# Side-chain replacements in a minibinder against a MerR-type HTH protein

The target is an HTH merR-type domain-containing protein from Pseudomonadota, possibly just one domain of it. Its site is mostly helical, with a short loop, and mixes aromatic, aliphatic and positively charged side chains.

Target sequence: MTTDLQTRSEADEVRERVFCTISDVAKEVGVEQYVLRFWESKFPQINPIKRRGRRLYDRQNVAIIKKIKHMLYDRGYTIRGAQLELRRKQSMSKTVAEGSDGLIQLLRRMTEMRDMLIKKLNGM

Starting minibinder, 74 residues: PSPAERARGRRERKERVKELLAAIEGGEDREDELMELLDNITMPQFIEDADDFSAEDPTALDRVFDPLEAVAAQ

Computed backbone of the complex, before any changes:
Amino acid sequence: MTTDLQTRSEADEVRERVFCTISDVAKEVGVEQYVLRFWESKFPQINPIKRRGRRLYDRQNVAIIKKIKHMLYDRGYTIRGAQLELRRKQSMSKTVAEGSDGLIQLLRRMTEMRDMLIKKLNGM
Amino acid sequence: PSPAERARGRRERKERVKELLAAIEGGEDREDELMELLDNITMPQFIEDADDFSAEDPTALDRVFDPLEAVAAQ
């Protein structure tokens, strides 16, 4: 369904903000704030700016949070299962985009992807 | 798992979290053990534990998350 392209809602206004607070994100995503704090500690892909004791999230952070919610709530992943899935997708994206510091991180992430594939083969 | 096995696992996990928090507050380097314990949890299990902790002490979750966030930032 593509109905989200036809609506101008409060959610569209939140997406246009440069940064959202944890309260705003919790409301938009539909989880408690302590759940978001937990996910931040487990998923380095969520990287808010911390200023004056507050967490500020951009649109990319919110999109990642929604993806994590889907994996954990709808697909029933454990935290580890979701971490592995995100690392797999992140490694594919990093393989396309390169930089000198990124090459070292890419090599490390390729090792993690190999380990994930070995796990899947051993689980068969 | 059976309802009895889930209940036993829940009690053991909560006791382990409390033990690890006390050790960390006492200055021991056990934050990685707490992180690993929480890697093997589902969200229903986590919410149940969080509800129990919050019922006992409304600030309990902050004490769990502050050390986790410090380790994750490294």
């Amino acid at each position: 369904m593509t109905t989200d392209l036809q609506t101008r809602s409060e959610a569209d206004e939140v997406r246009e903000r440069v940064f959202c607070t944890i309260s705003d994100v919790a409301k938009e995503v539909g989880v408690e704030q302590y759940v978001l704090r937990f996910w931040e500690s487990k998923f380095p892909q969520i990287n808010p700016i911390k200023r004056r004791g507050r967490r500020l999230y951009d649109r990319q952070n919110v999109a990642i949070i929604k993806k994590i919610k889907h994996m954990l709530y709808d697909r029933g992943y454990t935290i580890r299962g979701a971490q592995l899935e995100l690392r797999r997708k992140q490694s594919m994206s990093k393989t396309v985009a390169e930089g000198s510091d990124g090459l070292i991180q890419l090599l490390r992430r390729m090792t993690e992807m190999r380990d994930m594939l070995i796990k899947k083969l051993n689980g068969m | 798992p059976s309802p009895a096995e889930r209940a036993r696992g829940r009690r053991e996990r909560k006791e382990r979290v409390k033990e690890l928090l006390a050790a960390i507050e006492g200055g021991e380097d056990r934050e990685d053990e707490l992180m690993e314990l929480l890697d093997n949890i589902t969200m229903p299990q986590f919410i149940e534990d969080a509800d129990d902790f919050s019922a006992e002490d409304p600030t309990a979750l902050d004490r769990v998350f502050d050390p986790l966030e410090a380790v994750a930032a490294q």

On the target, one stretch of the site includes Tyr34, Val35, Arg37, Phe38, Trp39, Ser41 and Lys42, and another includes Leu72, Tyr73, the Gly76–Thr78 loop, Ile79, Arg80 and Gln83. All structures here are predicted, and the binding outcomes are computed from them rather than measured. Each design is built on and compared with the template, meaning the best design so far.

## 1. F65L

My read on F65L is a large gain in predicted affinity. The starting binder cannot be placed reliably on the target, whereas Leu65, in helix 4, settles against target Tyr34, Arg37 and Phe38. A smaller, more flexible hydrophobe probably fits among these bulky groups better than a ring. F65L is carried forward.

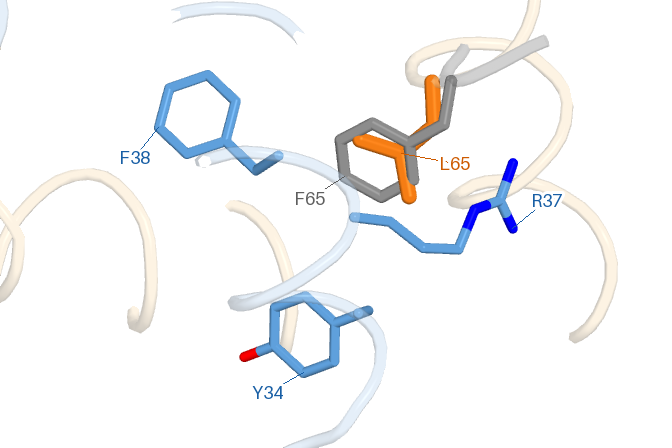
F65L, with the old side chain in gray, the new one in orange, and target Tyr34, Arg37 and Phe38 in blue. Here and below, any dashes link polar atoms that lie close in one sampled model; a bond that most other predictions lack is treated as absent in the text.

## 2. M35V/A50I

With M35V/A50I on the binder, predicted affinity rises sharply. In helix 2, binder Val35 keeps methionine's backbone hydrogen bond to target Lys42 but gives up its packing there. In helix 3, Ile50 meets target Tyr34 as alanine did, while binder Ile47 and Leu65 lose their packing against that ring. Isoleucine offers more nonpolar surface, but this design cannot apportion the credit. Both replacements join the template.

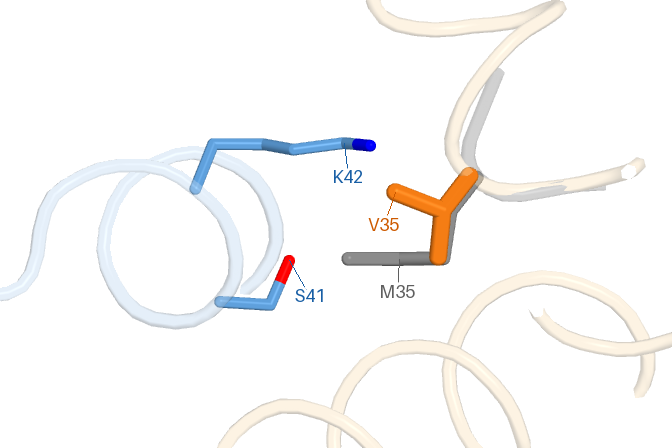
M35V beside target Ser41 and Lys42.

## 3. D62E/P67V/L68N

When D62E/P67V/L68N is introduced into helix 4, predicted binding weakens. Glu62 preserves the salt bridge to target Arg37, and position 67 has no lasting contact either way. Asn68 trades leucine's packing against target Phe38 for contact and a hydrogen bond with Lys42. Uncovering that ring may be the cost, even though binder Ile47 and Glu69 gain contacts with target Tyr34 and Arg37, respectively. The template stays.

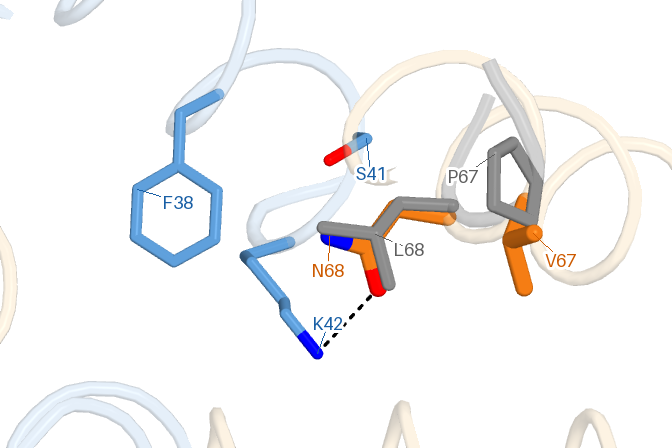
L68N and P67V, with target Phe38, Ser41 and Lys42.

## 4. D39E/D66E/L68V

For D39E/D66E/L68V, the computed consequence for complex formation is a large loss. Asp39, in helix 2, forms salt bridges with target Lys42 and Arg80 and a backbone hydrogen bond with Arg80. Glu39 keeps these and also reaches target Ile79 and Gln83. Val68 still meets target Phe38, but Glu66 lets go of Arg37.

Binder Val35, Glu36 and Ile41 also lose their respective bonds to target Lys42, Arg80 and Ile79. The longer acid at 39 may displace its neighbours, though it is not tested alone. None of these replacements is kept.

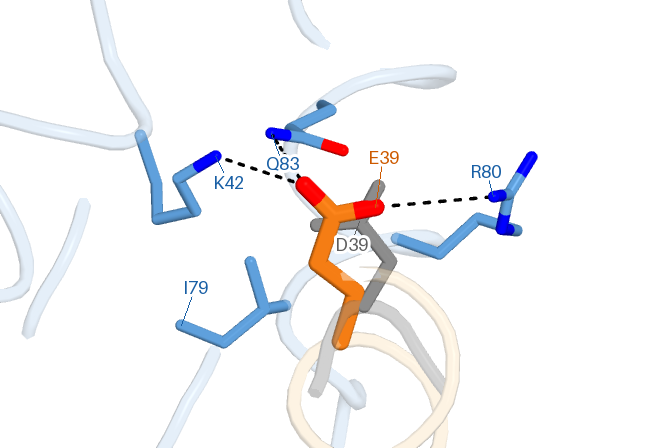
D39E among target Lys42, Ile79, Arg80 and Gln83.

## 5. D66I

I read D66I as making no real difference to predicted affinity. The helix 4 salt bridge to target Arg37 gives way to a glancing contact. Binder Asp62 also pairs with that arginine in the template, which may make this bridge dispensable. Asp66 stays.

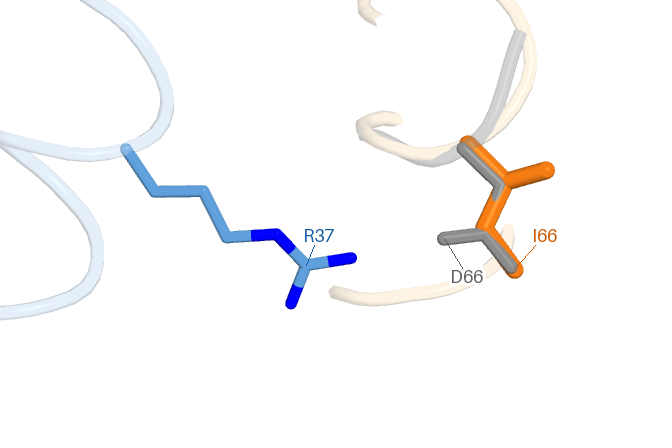
D66I next to target Arg37.

## 6. D39I

The D39I variant falls far below the template in predicted affinity. Isoleucine cannot reproduce aspartate's salt bridges to target Lys42 and Arg80, and the binder no longer docks convincingly. Losing the charge between two basic residues is a plausible cause, and Asp39 remains.

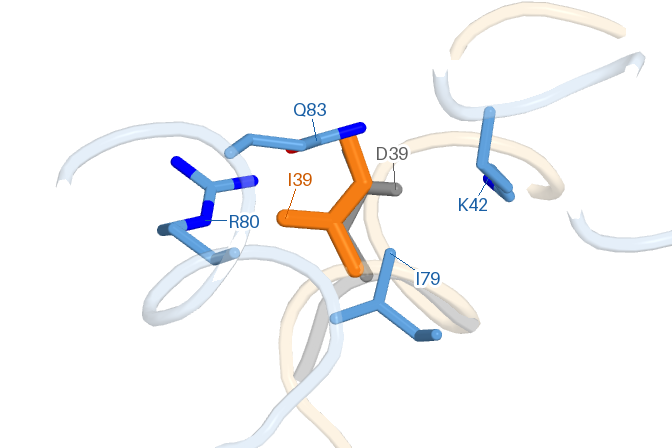
D39I laid onto the template's pose, with target Lys42, Ile79, Arg80 and Gln83.

## 7. L61I/L65D

When L61I/L65D enters helix 4, modelled binding is greatly weakened. Leu61 covers target Tyr34 in the template and Leu65 lies against Arg37 and Phe38, but the variant has no dependable placement. I suspect the cost of burying a carboxylate beside a phenyl ring, although the branching of Ile61 could contribute. Both leucines stay.

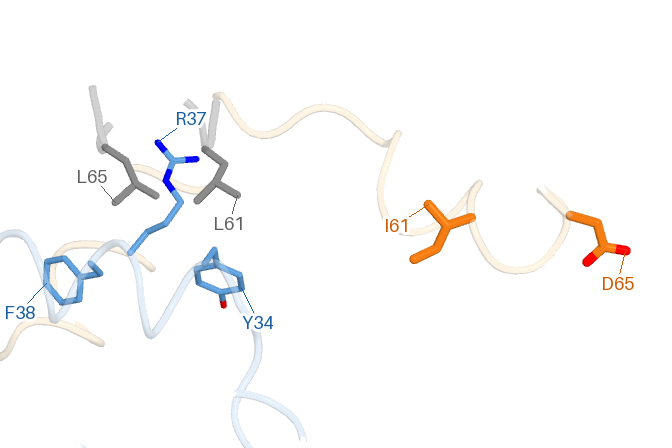
L61I and L65D overlaid on the template's pose, with target Tyr34, Arg37 and Phe38.

## 8. M43L

The predicted effect of M43L on binding is a large loss. Met43, in helix 3, nestles among target Val35, Phe38, Trp39, Leu72 and Tyr73; with leucine, the binding mode becomes uncertain. Both are hydrophobic, so this pocket probably needs methionine's reach and flexible, unbranched shape. Met43 is retained.

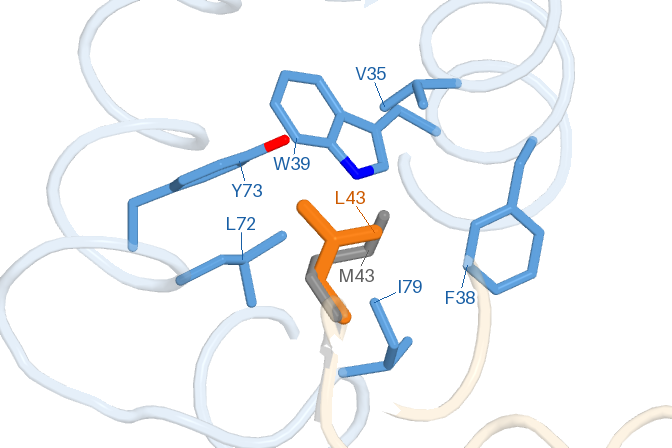
M43L with target Val35, Phe38, Trp39, Leu72, Tyr73 and Ile79.

## 9. I41A

My read on I41A is a steep drop in expected affinity. This loop residue makes a backbone hydrogen bond to target Ile79 before and after, so the contacts do not explain the result. Isoleucine may brace the binder's own turn between helices 2 and 3, and it stays in the template.

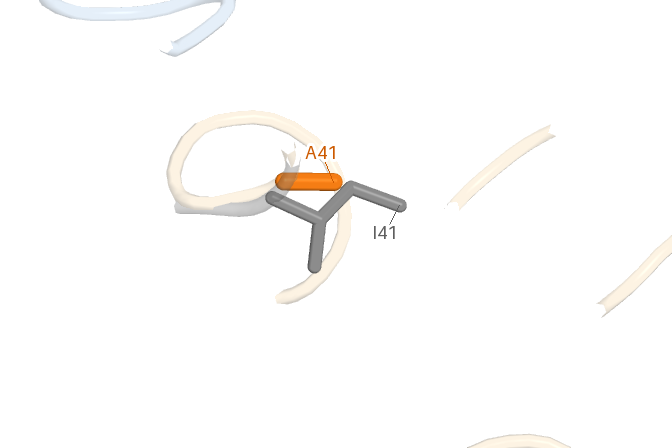
I41A, with no target residue close enough to be drawn.

## 10. P1M/D39Y/D62V

With P1M/D39Y/D62V, computed affinity is much lower than the template's. No trustworthy complex emerges. Pro1, at the binder's terminus, has no stable target contact to lose, but Asp39 pairs with target Lys42 and Arg80, and Asp62 with Arg37. Removing both acids, one for a bulky ring, is the likelier cause. The set is dropped.

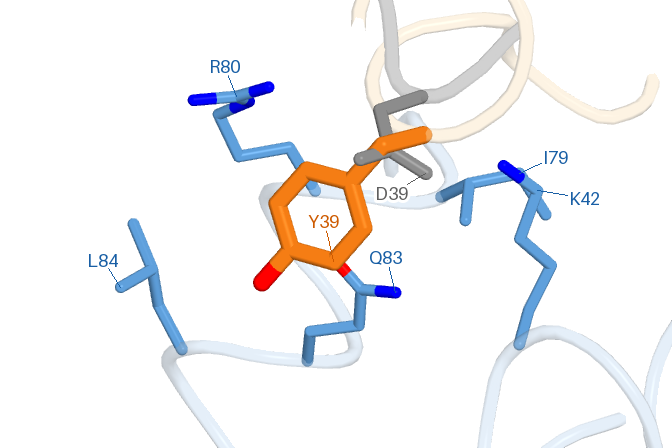
D39Y laid onto the template's pose, with target Lys42, Ile79, Arg80, Gln83 and Leu84.

## 11. E36Q/D39Y/I50V

Introducing E36Q/D39Y/I50V severely weakens predicted binding. It neutralizes both helix 2 acids that pair with target Arg80 and trims the side chain against Tyr34, leaving the binder without a reliable position. D39Y is shared with the previous design and so is a suspect, but neither design isolates it. The template is unchanged.

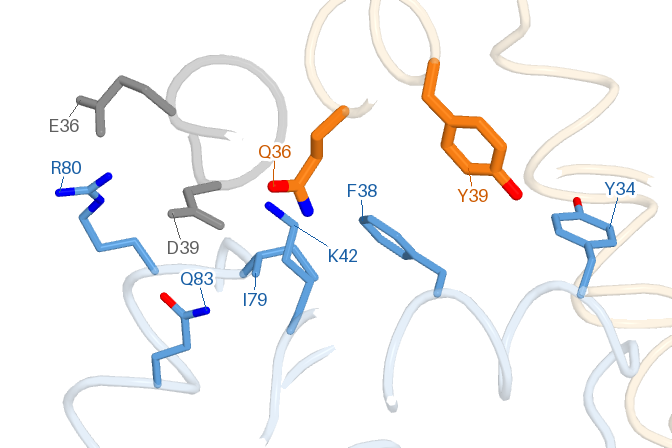
D39Y and E36Q overlaid on the template's pose, with target residues including Lys42, Ile79 and Arg80.

## 12. L68P

For L68P, the modelled consequence is a large loss of binding. Leu68 rests against target Phe38, while the proline variant cannot be placed with confidence. Proline has less reach and lacks the amide hydrogen a helix needs, so next to Pro67 it may also distort helix 4. Leu68 stays.

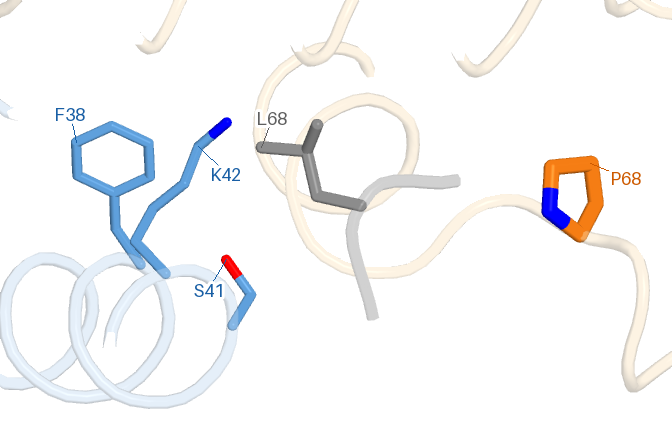
L68P laid onto the template's pose, with target Phe38, Ser41 and Lys42.

## 13. E36D/D39E

I read E36D/D39E as a large loss in predicted affinity. The acids facing target Lys42 and Arg80 keep their charge, one shortened and the other lengthened, yet the docking becomes uncertain. Where the carboxylates sit seems to matter along with their charge. Neither replacement is kept.

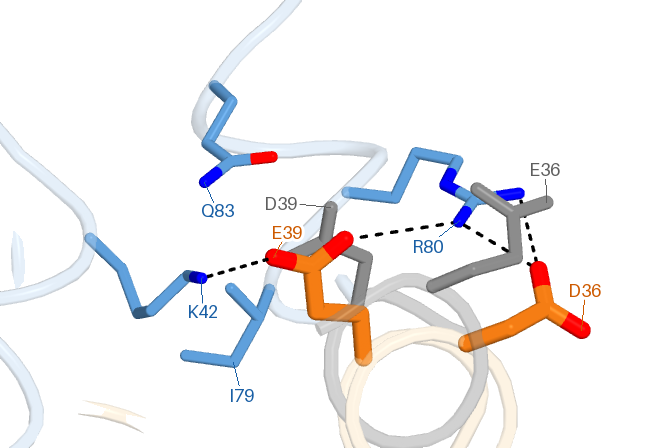
D39E and E36D with target Lys42, Ile79, Arg80 and Gln83.

## 14. N40A/D49L/F53L

With N40A/D49L/F53L on the binder, predicted affinity increases. At the end of helix 2, Ala40 gives up asparagine's hydrogen bond to target Arg80 and only grazes Thr78 and Arg80. Positions 49 and 53, in helix 3, make no persistent target contact before or after. The contacts leave the gain unexplained, though alanine and leucine both favor helices and might steady the fold. All three join the template.

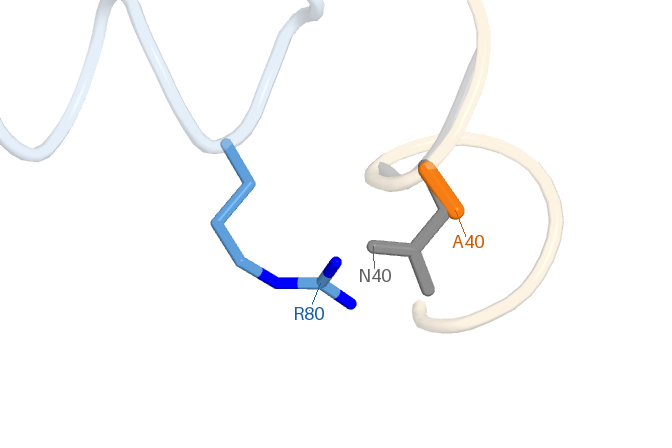
N40A beside target Arg80.

## 15. E36D/I50A

When E36D/I50A is introduced, predicted binding is essentially unchanged. Asp36 exchanges the salt bridge to target Arg80 for a backbone hydrogen bond, and Ala50 still meets target Tyr34. Both positions appear tolerant here, which cautions against crediting Ile50 alone for design 2 and hints that D39E was the costlier replacement in design 13. The template stays.

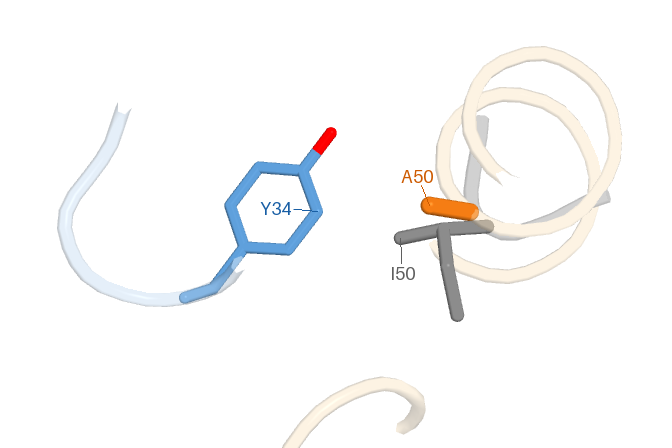
I50A against target Tyr34.

## 16. E36V/I47W/I50W

The computed result of E36V/I47W/I50W is a large loss of binding. Val36 forfeits the salt bridge to target Arg80. In helix 3, Trp47 presses on target Tyr73, which isoleucine only brushed, and Trp50 maintains contact with Tyr34. Binder Met43, however, loses target Phe38, so the large rings may be wedging helix 3 out of position. None is carried forward.

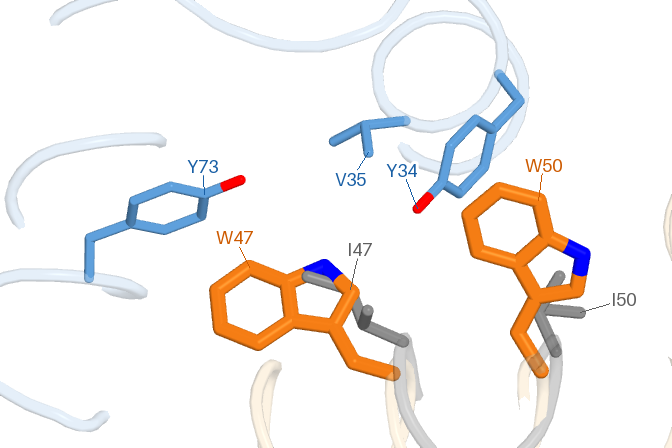
I47W and I50W with target Tyr34, Val35 and Tyr73.

## 17. D39V

My read on D39V is a loss in predicted affinity. Val39 lies against target Ile79 and Arg80 and bonds to their backbone, but cannot form the salt bridge to Lys42. Binder Val35 and Ile41 lose their backbone hydrogen bonds, and Thr42 leaves target Thr78. Aspartate apparently helps align this whole segment, and it stays.

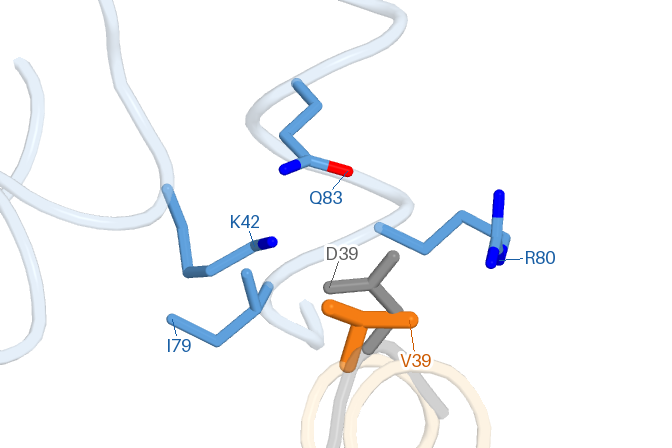
D39V among target Lys42, Ile79, Arg80 and Gln83.

## 18. L68R

The L68R variant has much lower modelled affinity. Leu68 touches target Phe38 and Lys42 in this template, whereas Arg68 finds no stable partner, perhaps repelled by the basic surface. Binder Val35, Thr42 and Asp66 also lose their respective links to target Lys42, Thr78 and Arg37. Leucine is retained.

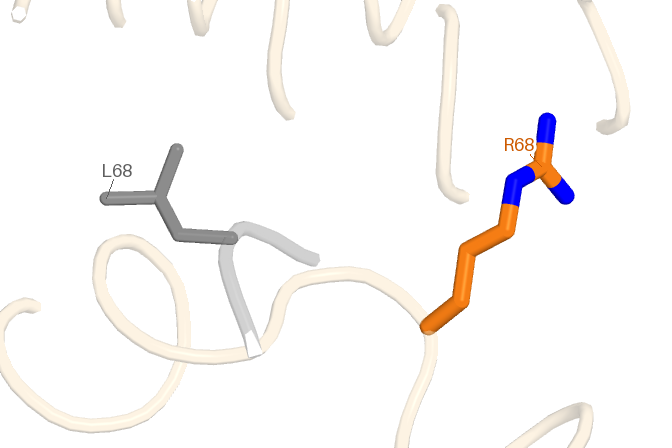
L68R, with the old binder laid onto the new pose and no target residue near enough to draw.

## 19. F46V

When F46V goes into helix 3, expected binding is about the same. Phe46 spans target Tyr34 and Phe38, while valine keeps only Phe38. Binder Ile50 and Leu61 may cover Tyr34 well enough without the ring. The template keeps Phe46.

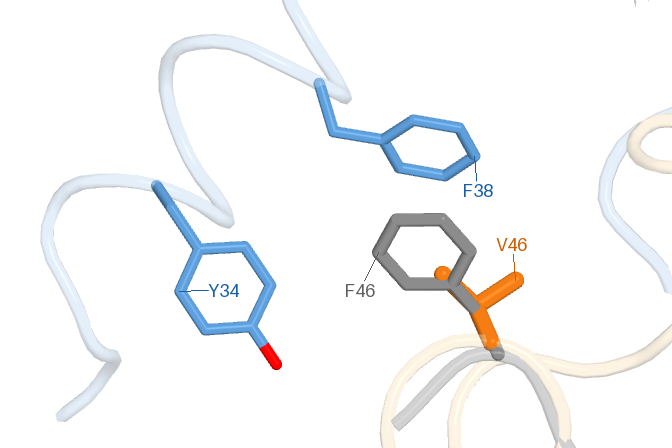
F46V with target Tyr34 and Phe38.

## What this target wants from a binder

The best of the series is design 14, carrying M35V/N40A/D49L/A50I/F53L/F65L. It is predicted to bind far better than the start, with a confidently modelled interface.

Final sequence: PSPAERARGRRERKERVKELLAAIEGGEDREDELVELLDAITMPQFIELIDDLSAEDPTALDRVLDPLEAVAAQ

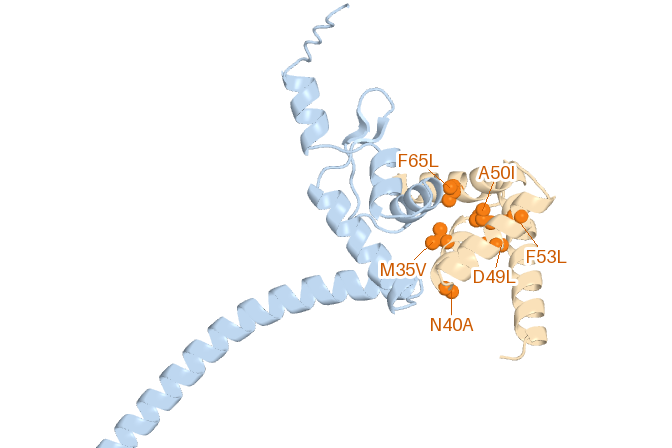
The final complex, with the target in pale blue, the binder in pale orange and side chains that differ from the start as orange spheres.

The predictions favor a closely fitted hydrophobic core: methionine at binder position 43 for the pocket around target Trp39, leucine at 65 against Arg37 and Phe38, and leucine at 68 against Phe38 and Lys42. Binder Phe46, Ile50 and Leu61 cover target Tyr34, with smaller hydrophobes tolerated at 46 and 50.

Around that core, they favor acids facing the target's basic residues. Binder Asp39 appears to matter most, pairing with target Lys42 and bonding to the backbone of Arg80, and nearby binder Ile41 is strongly preferred over alanine. Binder Glu36 pairs with target Arg80, while Asp62, Asp66 and Glu69 share target Arg37, though Asp66 can be spared.

The predictions disfavor replacing Asp39, leucine at 43, phenylalanine at 65, and proline or arginine at 68. On the less direct evidence of combined replacements, they also argue against an acid at 65, asparagine at 68 and tryptophans at 47 and 50.